Substitutions in a minibinder against a Bacillota minor capsid protein

The most distinctive residue of this site was a phenylalanine on a loop of the target, a minor capsid protein from Bacillota. A helical minibinder of 94 residues lay against its ring. Every structure and binding outcome here was computed rather than measured.

Target sequence: MIVTNLYNNVYRMLSNSEAVLNYLQIDSSLLEEELLLLKARKIQKRSKPQNLTEYIPLITFYTPPGGRIDTDNYLVYSTPVVFDVYTTDNVDLAHNISSSLVELFNNKFPIMCGLESYETKFLTAYESSVDQNNVYCFTTVIEFSVTV

Starting binder: GMSKNELLEYLNENHPKFYRVVMRQKFKLVKKNPGLDKKEVRKLFLDKMKSFAENLNDFLELYEDDEGDEDDSLEEIKKLLEMVKKVLEEILNQ

Here is the predicted structure of the unmutated complex.
Amino acid sequence: MIVTNLYNNVYRMLSNSEAVLNYLQIDSSLLEEELLLLKARKIQKRSKPQNLTEYIPLITFYTPPGGRIDTDNYLVYSTPVVFDVYTTDNVDLAHNISSSLVELFNNKFPIMCGLESYETKFLTAYESSVDQNNVYCFTTVIEFSVTV
Amino acid sequence: GMSKNELLEYLNENHPKFYRVVMRQKFKLVKKNPGLDKKEVRKLFLDKMKSFAENLNDFLELYEDDEGDEDDSLEEIKKLLEMVKKVLEEILNQ
Repeated sequence: MIVTNLYNNVYRMLSNSEAVLNYLQIDSSLLEEELLLLKARKIQKRSKPQNLTEYIPLITFYTPPGGRIDTDNYLVYSTPVVFDVYTTDNVDLAHNISSSLVELFNNKFPIMCGLESYETKFLTAYESSVDQNNVYCFTTVIEFSVTV
Repeated sequence: GMSKNELLEYLNENHPKFYRVVMRQKFKLVKKNPGLDKKEVRKLFLDKMKSFAENLNDFLELYEDDEGDEDDSLEEIKKLLEMVKKVLEEILNQ
């Protein structure tokens, strides 16, 4: 399952980024079991955030429906990955998290487990609407290209 | 011998400009050859690295076009190309 492997690799790269963890206010001195749980609460492999109020600031990420990017080689799976960053009305924090995602992935050739990855590219970033008062959402879209 | 992933990690960490230039060339071959499997693409990639080793100025043009600030010496670039060739040859001979 190429999408599952992509999600697991993206999660691993985010959860190992010191800059991302710091901006998400994840205390790296927690016991290993507590740290792993907190990472999973604040970095979510889904489009709709769960337990947003309890774990904000947090990131969700997902591949959008019908988003596969055509390539000349059908064996290459190219897709945007949408990263939604949620903060408590903290615009600067959300933009800093977005910046750290761009630094992590833009113009990179990540080394993945179970996949060969090609160039990852920043595509766009924009503010997203949220129905919840006092919640700010900033979206960053990054193109990934992988083969098995 | 260095494994493929060990080589890629080394290049990405220590020679990122060289790494990006080489991986862009690999990606161009992958995109332009939709009927070829991974082994066939690796053969084309090896042939391309051999061509760069024999015609270093062709590689240097691509290297200078990359916007990275790294400044690997000519002797380092030659050694890195040979390193890539060796690992590709080992993979293809398995």

Initially, binder helix 2 covered that phenylalanine, F109, and target Y118. Helix 1 met target I111, and binder K4, K26 and R42 formed salt bridges with target E116. Each step made substitutions in the best design so far and was compared with it.

1. E9I and R42Y replaced a helix 1 glutamate resting on target I111 and the helix 3 arginine paired with target E116. Together they improved the predicted affinity and were kept. I9 still touched I111, Y42 hydrogen-bonded to E116, and binder K26 gained contact with target Y118. Isoleucine plausibly suited a hydrophobic neighbour better than glutamate, though either substitution could have been responsible.

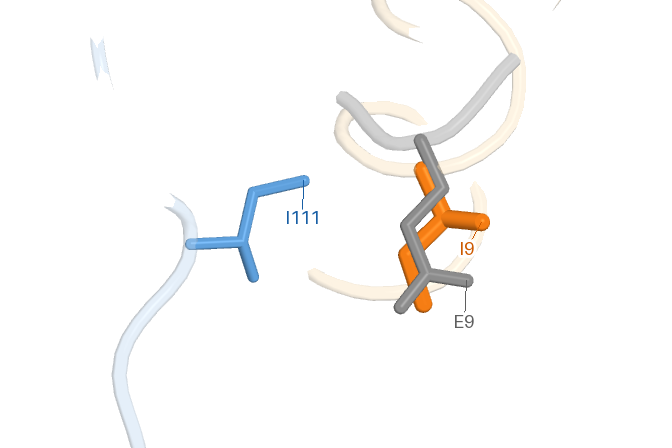
E9I beside target I111, with the old side chain gray, the new one orange and the target blue. These views use one predicted model apiece and draw its polar contacts as dashes; a bond that most other predictions lack is treated as absent in the text.

2. R24V and K31A, both in helix 2, removed an arginine lying against target F109 and a lysine grazing target D72 and N73. Modelling suggested far poorer binding, and the pair was dropped. The binder could not be placed reliably, so lost coverage of F109 was only a possible cause.

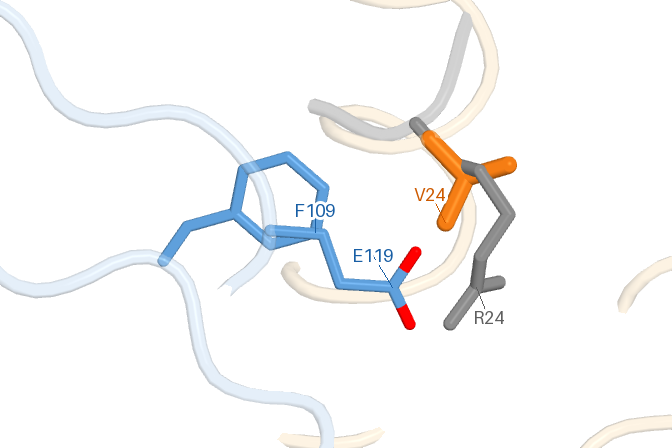
R24V with target F109 and E119.

3. R20N and F27S shortened two helix 2 residues, the first touching target F109 and the second target Y118 and S145. Predicted binding strength seemed higher than for the best design so far, and both were carried forward. N20 stayed on F109, while S27 touched Y118 and hydrogen-bonded to the backbone of target E119. Binder R24 gained a salt bridge to E119, and binder K31 gained one to target E143 while nearing the like-charged target K121. Perhaps removing bulk let these polar bonds form, outweighing the lost contacts of binder I9 and P34 with target I111 and N73, respectively.

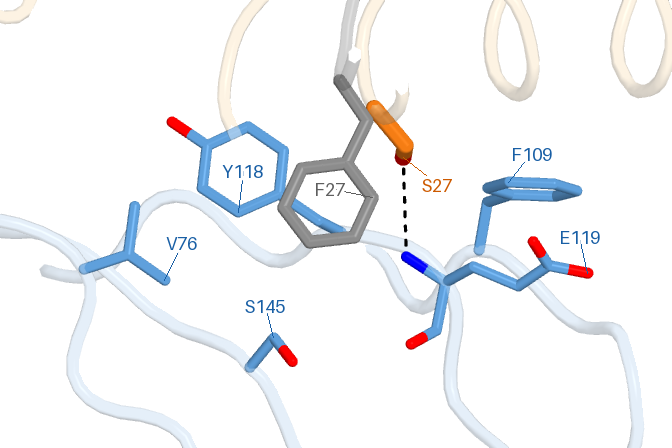
F27S among target V76, F109, Y118, E119 and S145.

4. L29I in helix 2 and N93A in helix 5 changed residues with no lasting target contact. They likely left predicted complex formation about the same and were not kept. Neither new side chain engaged the target.

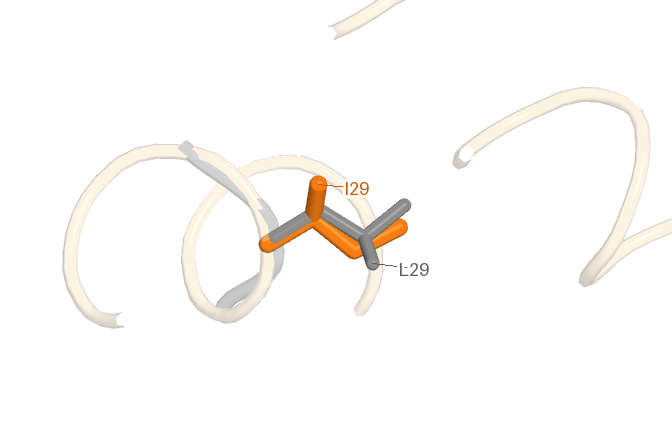
L29I, with no target residue near enough to show.

5. E64D in helix 4 was paired with N93A, again at positions off the interface. The computed affinity was roughly conserved, and the best design so far stood. Both positions stayed out of steady contact, which probably explained their tolerance.

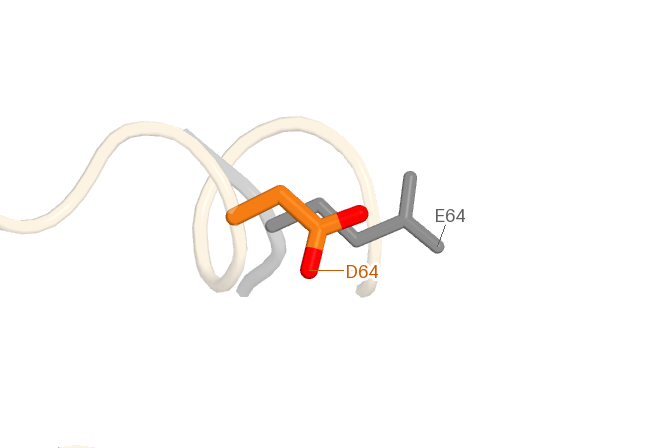
E64D, with no target residue in drawing range.

6. Y19G removed a helix 2 tyrosine that lay against target F109 and hydrogen-bonded to its backbone, while V41L enlarged a helix 3 residue without a regular target partner. The calculation suggested much poorer binding, and both were discarded. No dependable arrangement of the complex emerged. Glycine offers neither ring nor hydroxyl and tends to destabilize helices, making it a likely but unisolated cause.

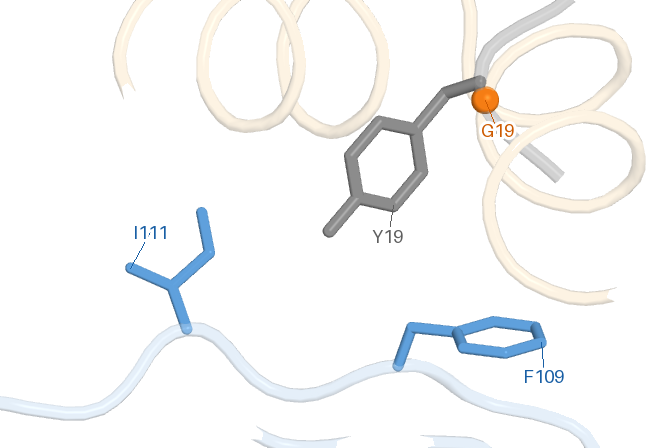
Y19G with target F109 and I111.

7. L8V shortened a helix 1 leucine touching target I111, and R24T replaced the arginine spanning target F109 and E119. Modelled binding strength seemed far lower, so neither was kept. The binder's placement was uncertain. Both replacements are short, beta-branched and less suited to helices, and threonine cannot form a salt bridge, so either might have hurt.

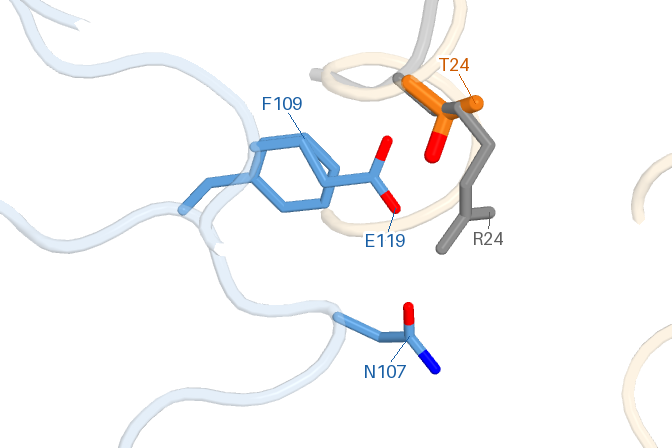
R24T with target N107, F109 and E119.

8. V41L and Y42I changed helix 3 neighbours, of which only the tyrosine engaged the target, through a hydrogen bond to E116. The pair was predicted to disfavor complex formation and was set aside. L41 merely brushed target N73, and I42 made no lasting contact. Binder S27 lost its bond to target E119, and binder K38 its contact with E116. Isoleucine's inability to hydrogen-bond to a carboxylate may have contributed.

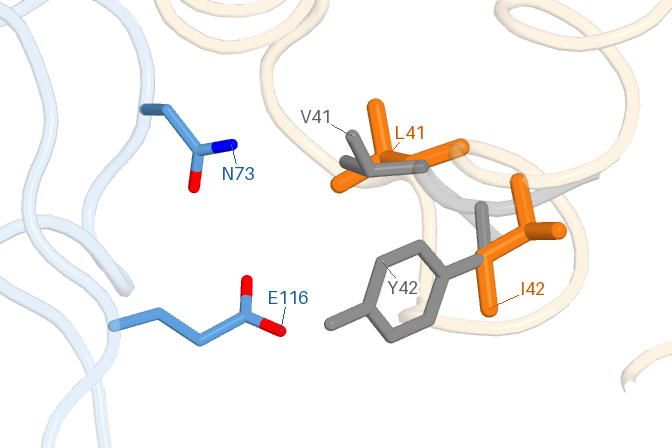
Y42I and V41L with target N73 and E116.

9. K4L replaced the helix 1 lysine paired with target E116, and D37L a loop aspartate just reaching target L75. The expected affinity was severely compromised, and the pair was dropped. Neither leucine held a target contact. Binder I9 and N12 met target I111 in place of L8, binder P34 reached target D72, and binder K38 left E116. The new packing apparently could not offset the losses, including the salt bridge.

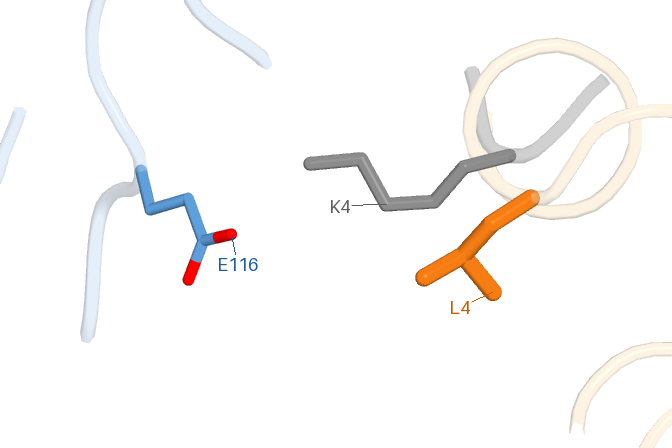
K4L with target E116.

10. L36F changed a loop residue whose backbone hydrogen-bonded to target N73, and K39R a helix 3 residue with no consistent target contact. Modelling suggested better binding, and both were kept. F36 preserved the backbone bond, R39 stayed off the target, and binder Y42 added packing against target E116. These small differences did not clearly explain the gain.

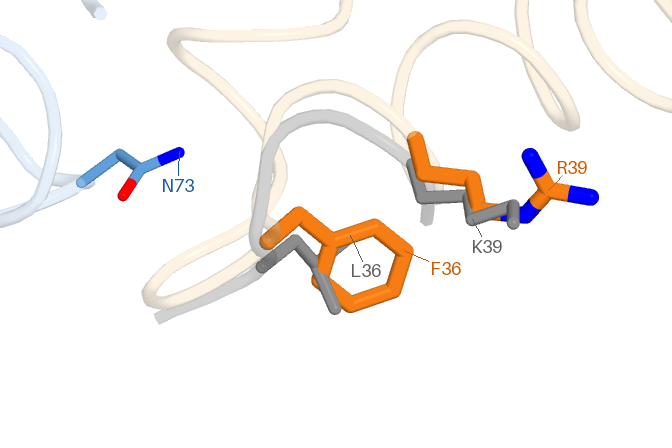
L36F and K39R with target N73.

11. I9V trimmed a residue that was again touching target I111, and Y19I replaced the tyrosine contacting target F109 and I111. Predicted binding strength seemed far below that of the best design so far, which stood. No trustworthy binding geometry was found. As in step 6, losing the tyrosine's ring and its bond to the F109 backbone was a plausible cause, though neither step changed it alone.

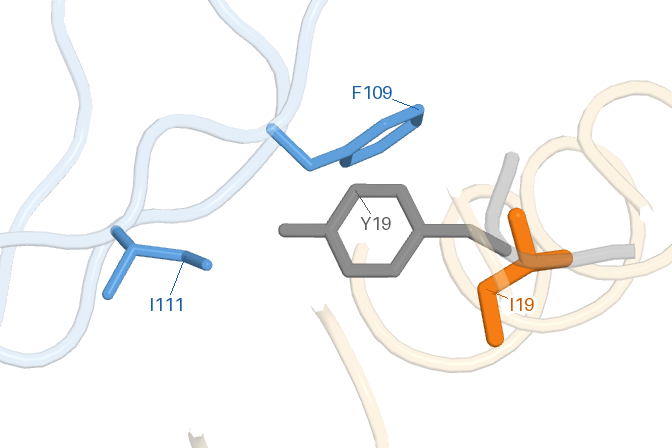
Y19I with target F109 and I111.

12. N5Y replaced a helix 1 residue skimming target I111 and M112, and K26Y the helix 2 lysine that paired with target E116 and lay on Y118. They likely disfavored complex formation in the model and were not adopted. Y5 packed against I111, while Y26 touched both of the lysine's partners and hydrogen-bonded to E116. Binder N12 reached I111 and binder K38 traded packing for a salt bridge with E116, but binder S27 and F36 lost their hydrogen bonds. The added bulk may have shifted the fit.

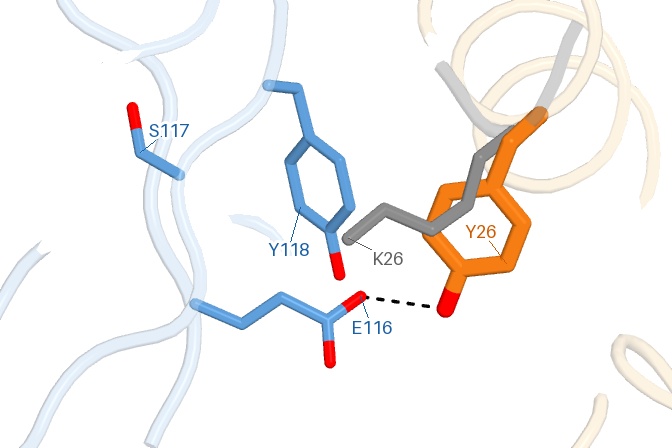
K26Y with target E116, S117 and Y118.

13. R24L replaced the arginine on target F109 and E119, and K38R a helix 3 lysine resting against target E116. The predicted affinity was compromised, and neither was retained. L24 still covered F109 but lost the salt bridge, while R38 paired with E116 and bonded to the backbone of target V148. All three variants lacking R24 fared worse, hinting that its charge and reach mattered, although each carried a second substitution.

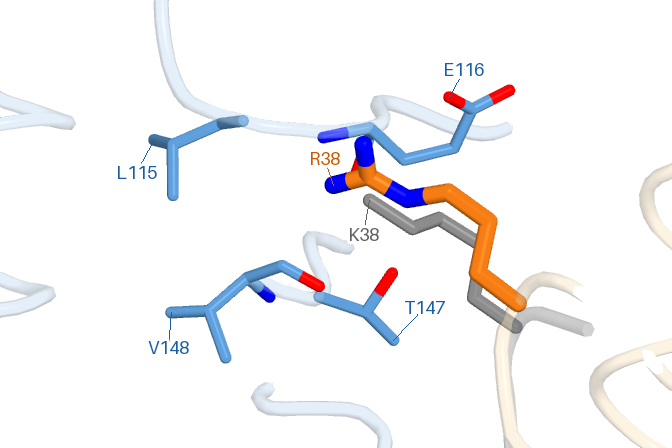
K38R with target L115, E116, T147 and V148.

14. N20Q lengthened a residue on target F109, and G35Q replaced a loop glycine whose backbone bonded to target N73. The calculation suggested far poorer binding, and both were discarded. Q20 stayed on F109 and Q35 touched target Y74, but binder positions 35 and 36 both lost their bonds to N73. Glycine may have allowed a loop shape that glutamine could not easily adopt.

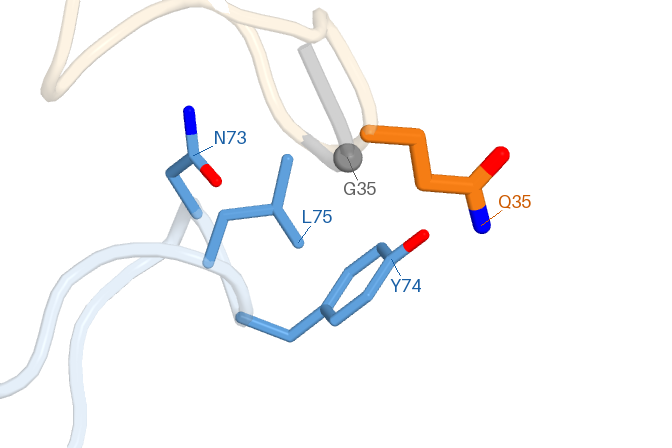
G35Q with target N73, Y74 and L75.

15. N20I and S27L replaced the asparagine on target F109 and the serine engaging target Y118 and E119. Computed binding strength seemed much lower, and the pair was dropped. The complex was too uncertain to assign contacts. Leucine could not supply serine's side-chain hydrogen bond, but size alone was an unlikely explanation, since phenylalanine had once fitted there.

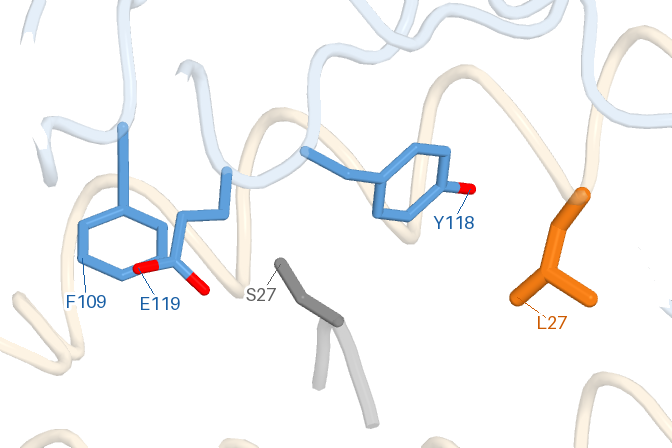
S27L laid onto the earlier design's pose, with target F109, Y118 and E119.

16. L8F enlarged the leucine on target I111, and N33Q lengthened a loop residue whose backbone bonded to target N73. They were predicted to disfavor complex formation and were not kept. Both contacts survived, while binder Y42 lost its packing against target E116. The contacts offered little further explanation.

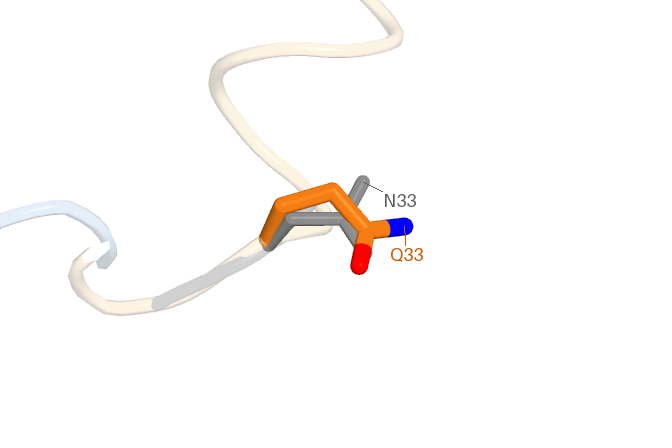
N33Q, with no target residue close enough to be drawn.

The best design overall came from step 10 and carried E9I, R20N, F27S, L36F, K39R and R42Y. It was predicted to bind far better than the start, with a confidently modelled interface.

Final binder: GMSKNELLIYLNENHPKFYNVVMRQKSKLVKKNPGFDKREVYKLFLDKMKSFAENLNDFLELYEDDEGDEDDSLEEIKKLLEMVKKVLEEILNQ

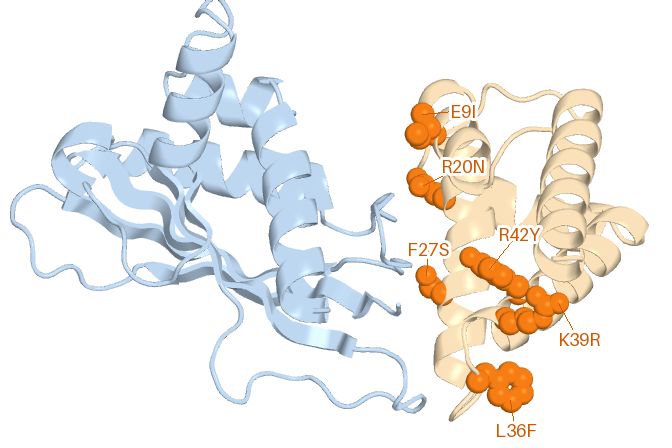
The final complex, with the target pale blue, the binder pale orange and the substituted side chains as orange spheres.

The predictions favored covering target F109 with binder Y19, N20, M23 and R24, and target I111 with aliphatic L8 and I9. At target E116 they favored hydrogen-bond donors, namely binder lysines 4 and 26 and tyrosine 42, with K38 packed alongside. Target E119 was best served by arginine at binder position 24 and a small polar serine at 27, while binder V30 covered target V76 and Y118. Target N73 was held by the binder backbone at 30, 33, 35 and 36, with glycine preferred at 35.

Because substitutions came in pairs, these individual preferences remained inferences. The predictions argued against removing binder Y19 or G35, replacing K4, R24, S27 or Y42 with aliphatic residues, and adding bulk at the expense of the hydrogen bonds to target N73 and E119.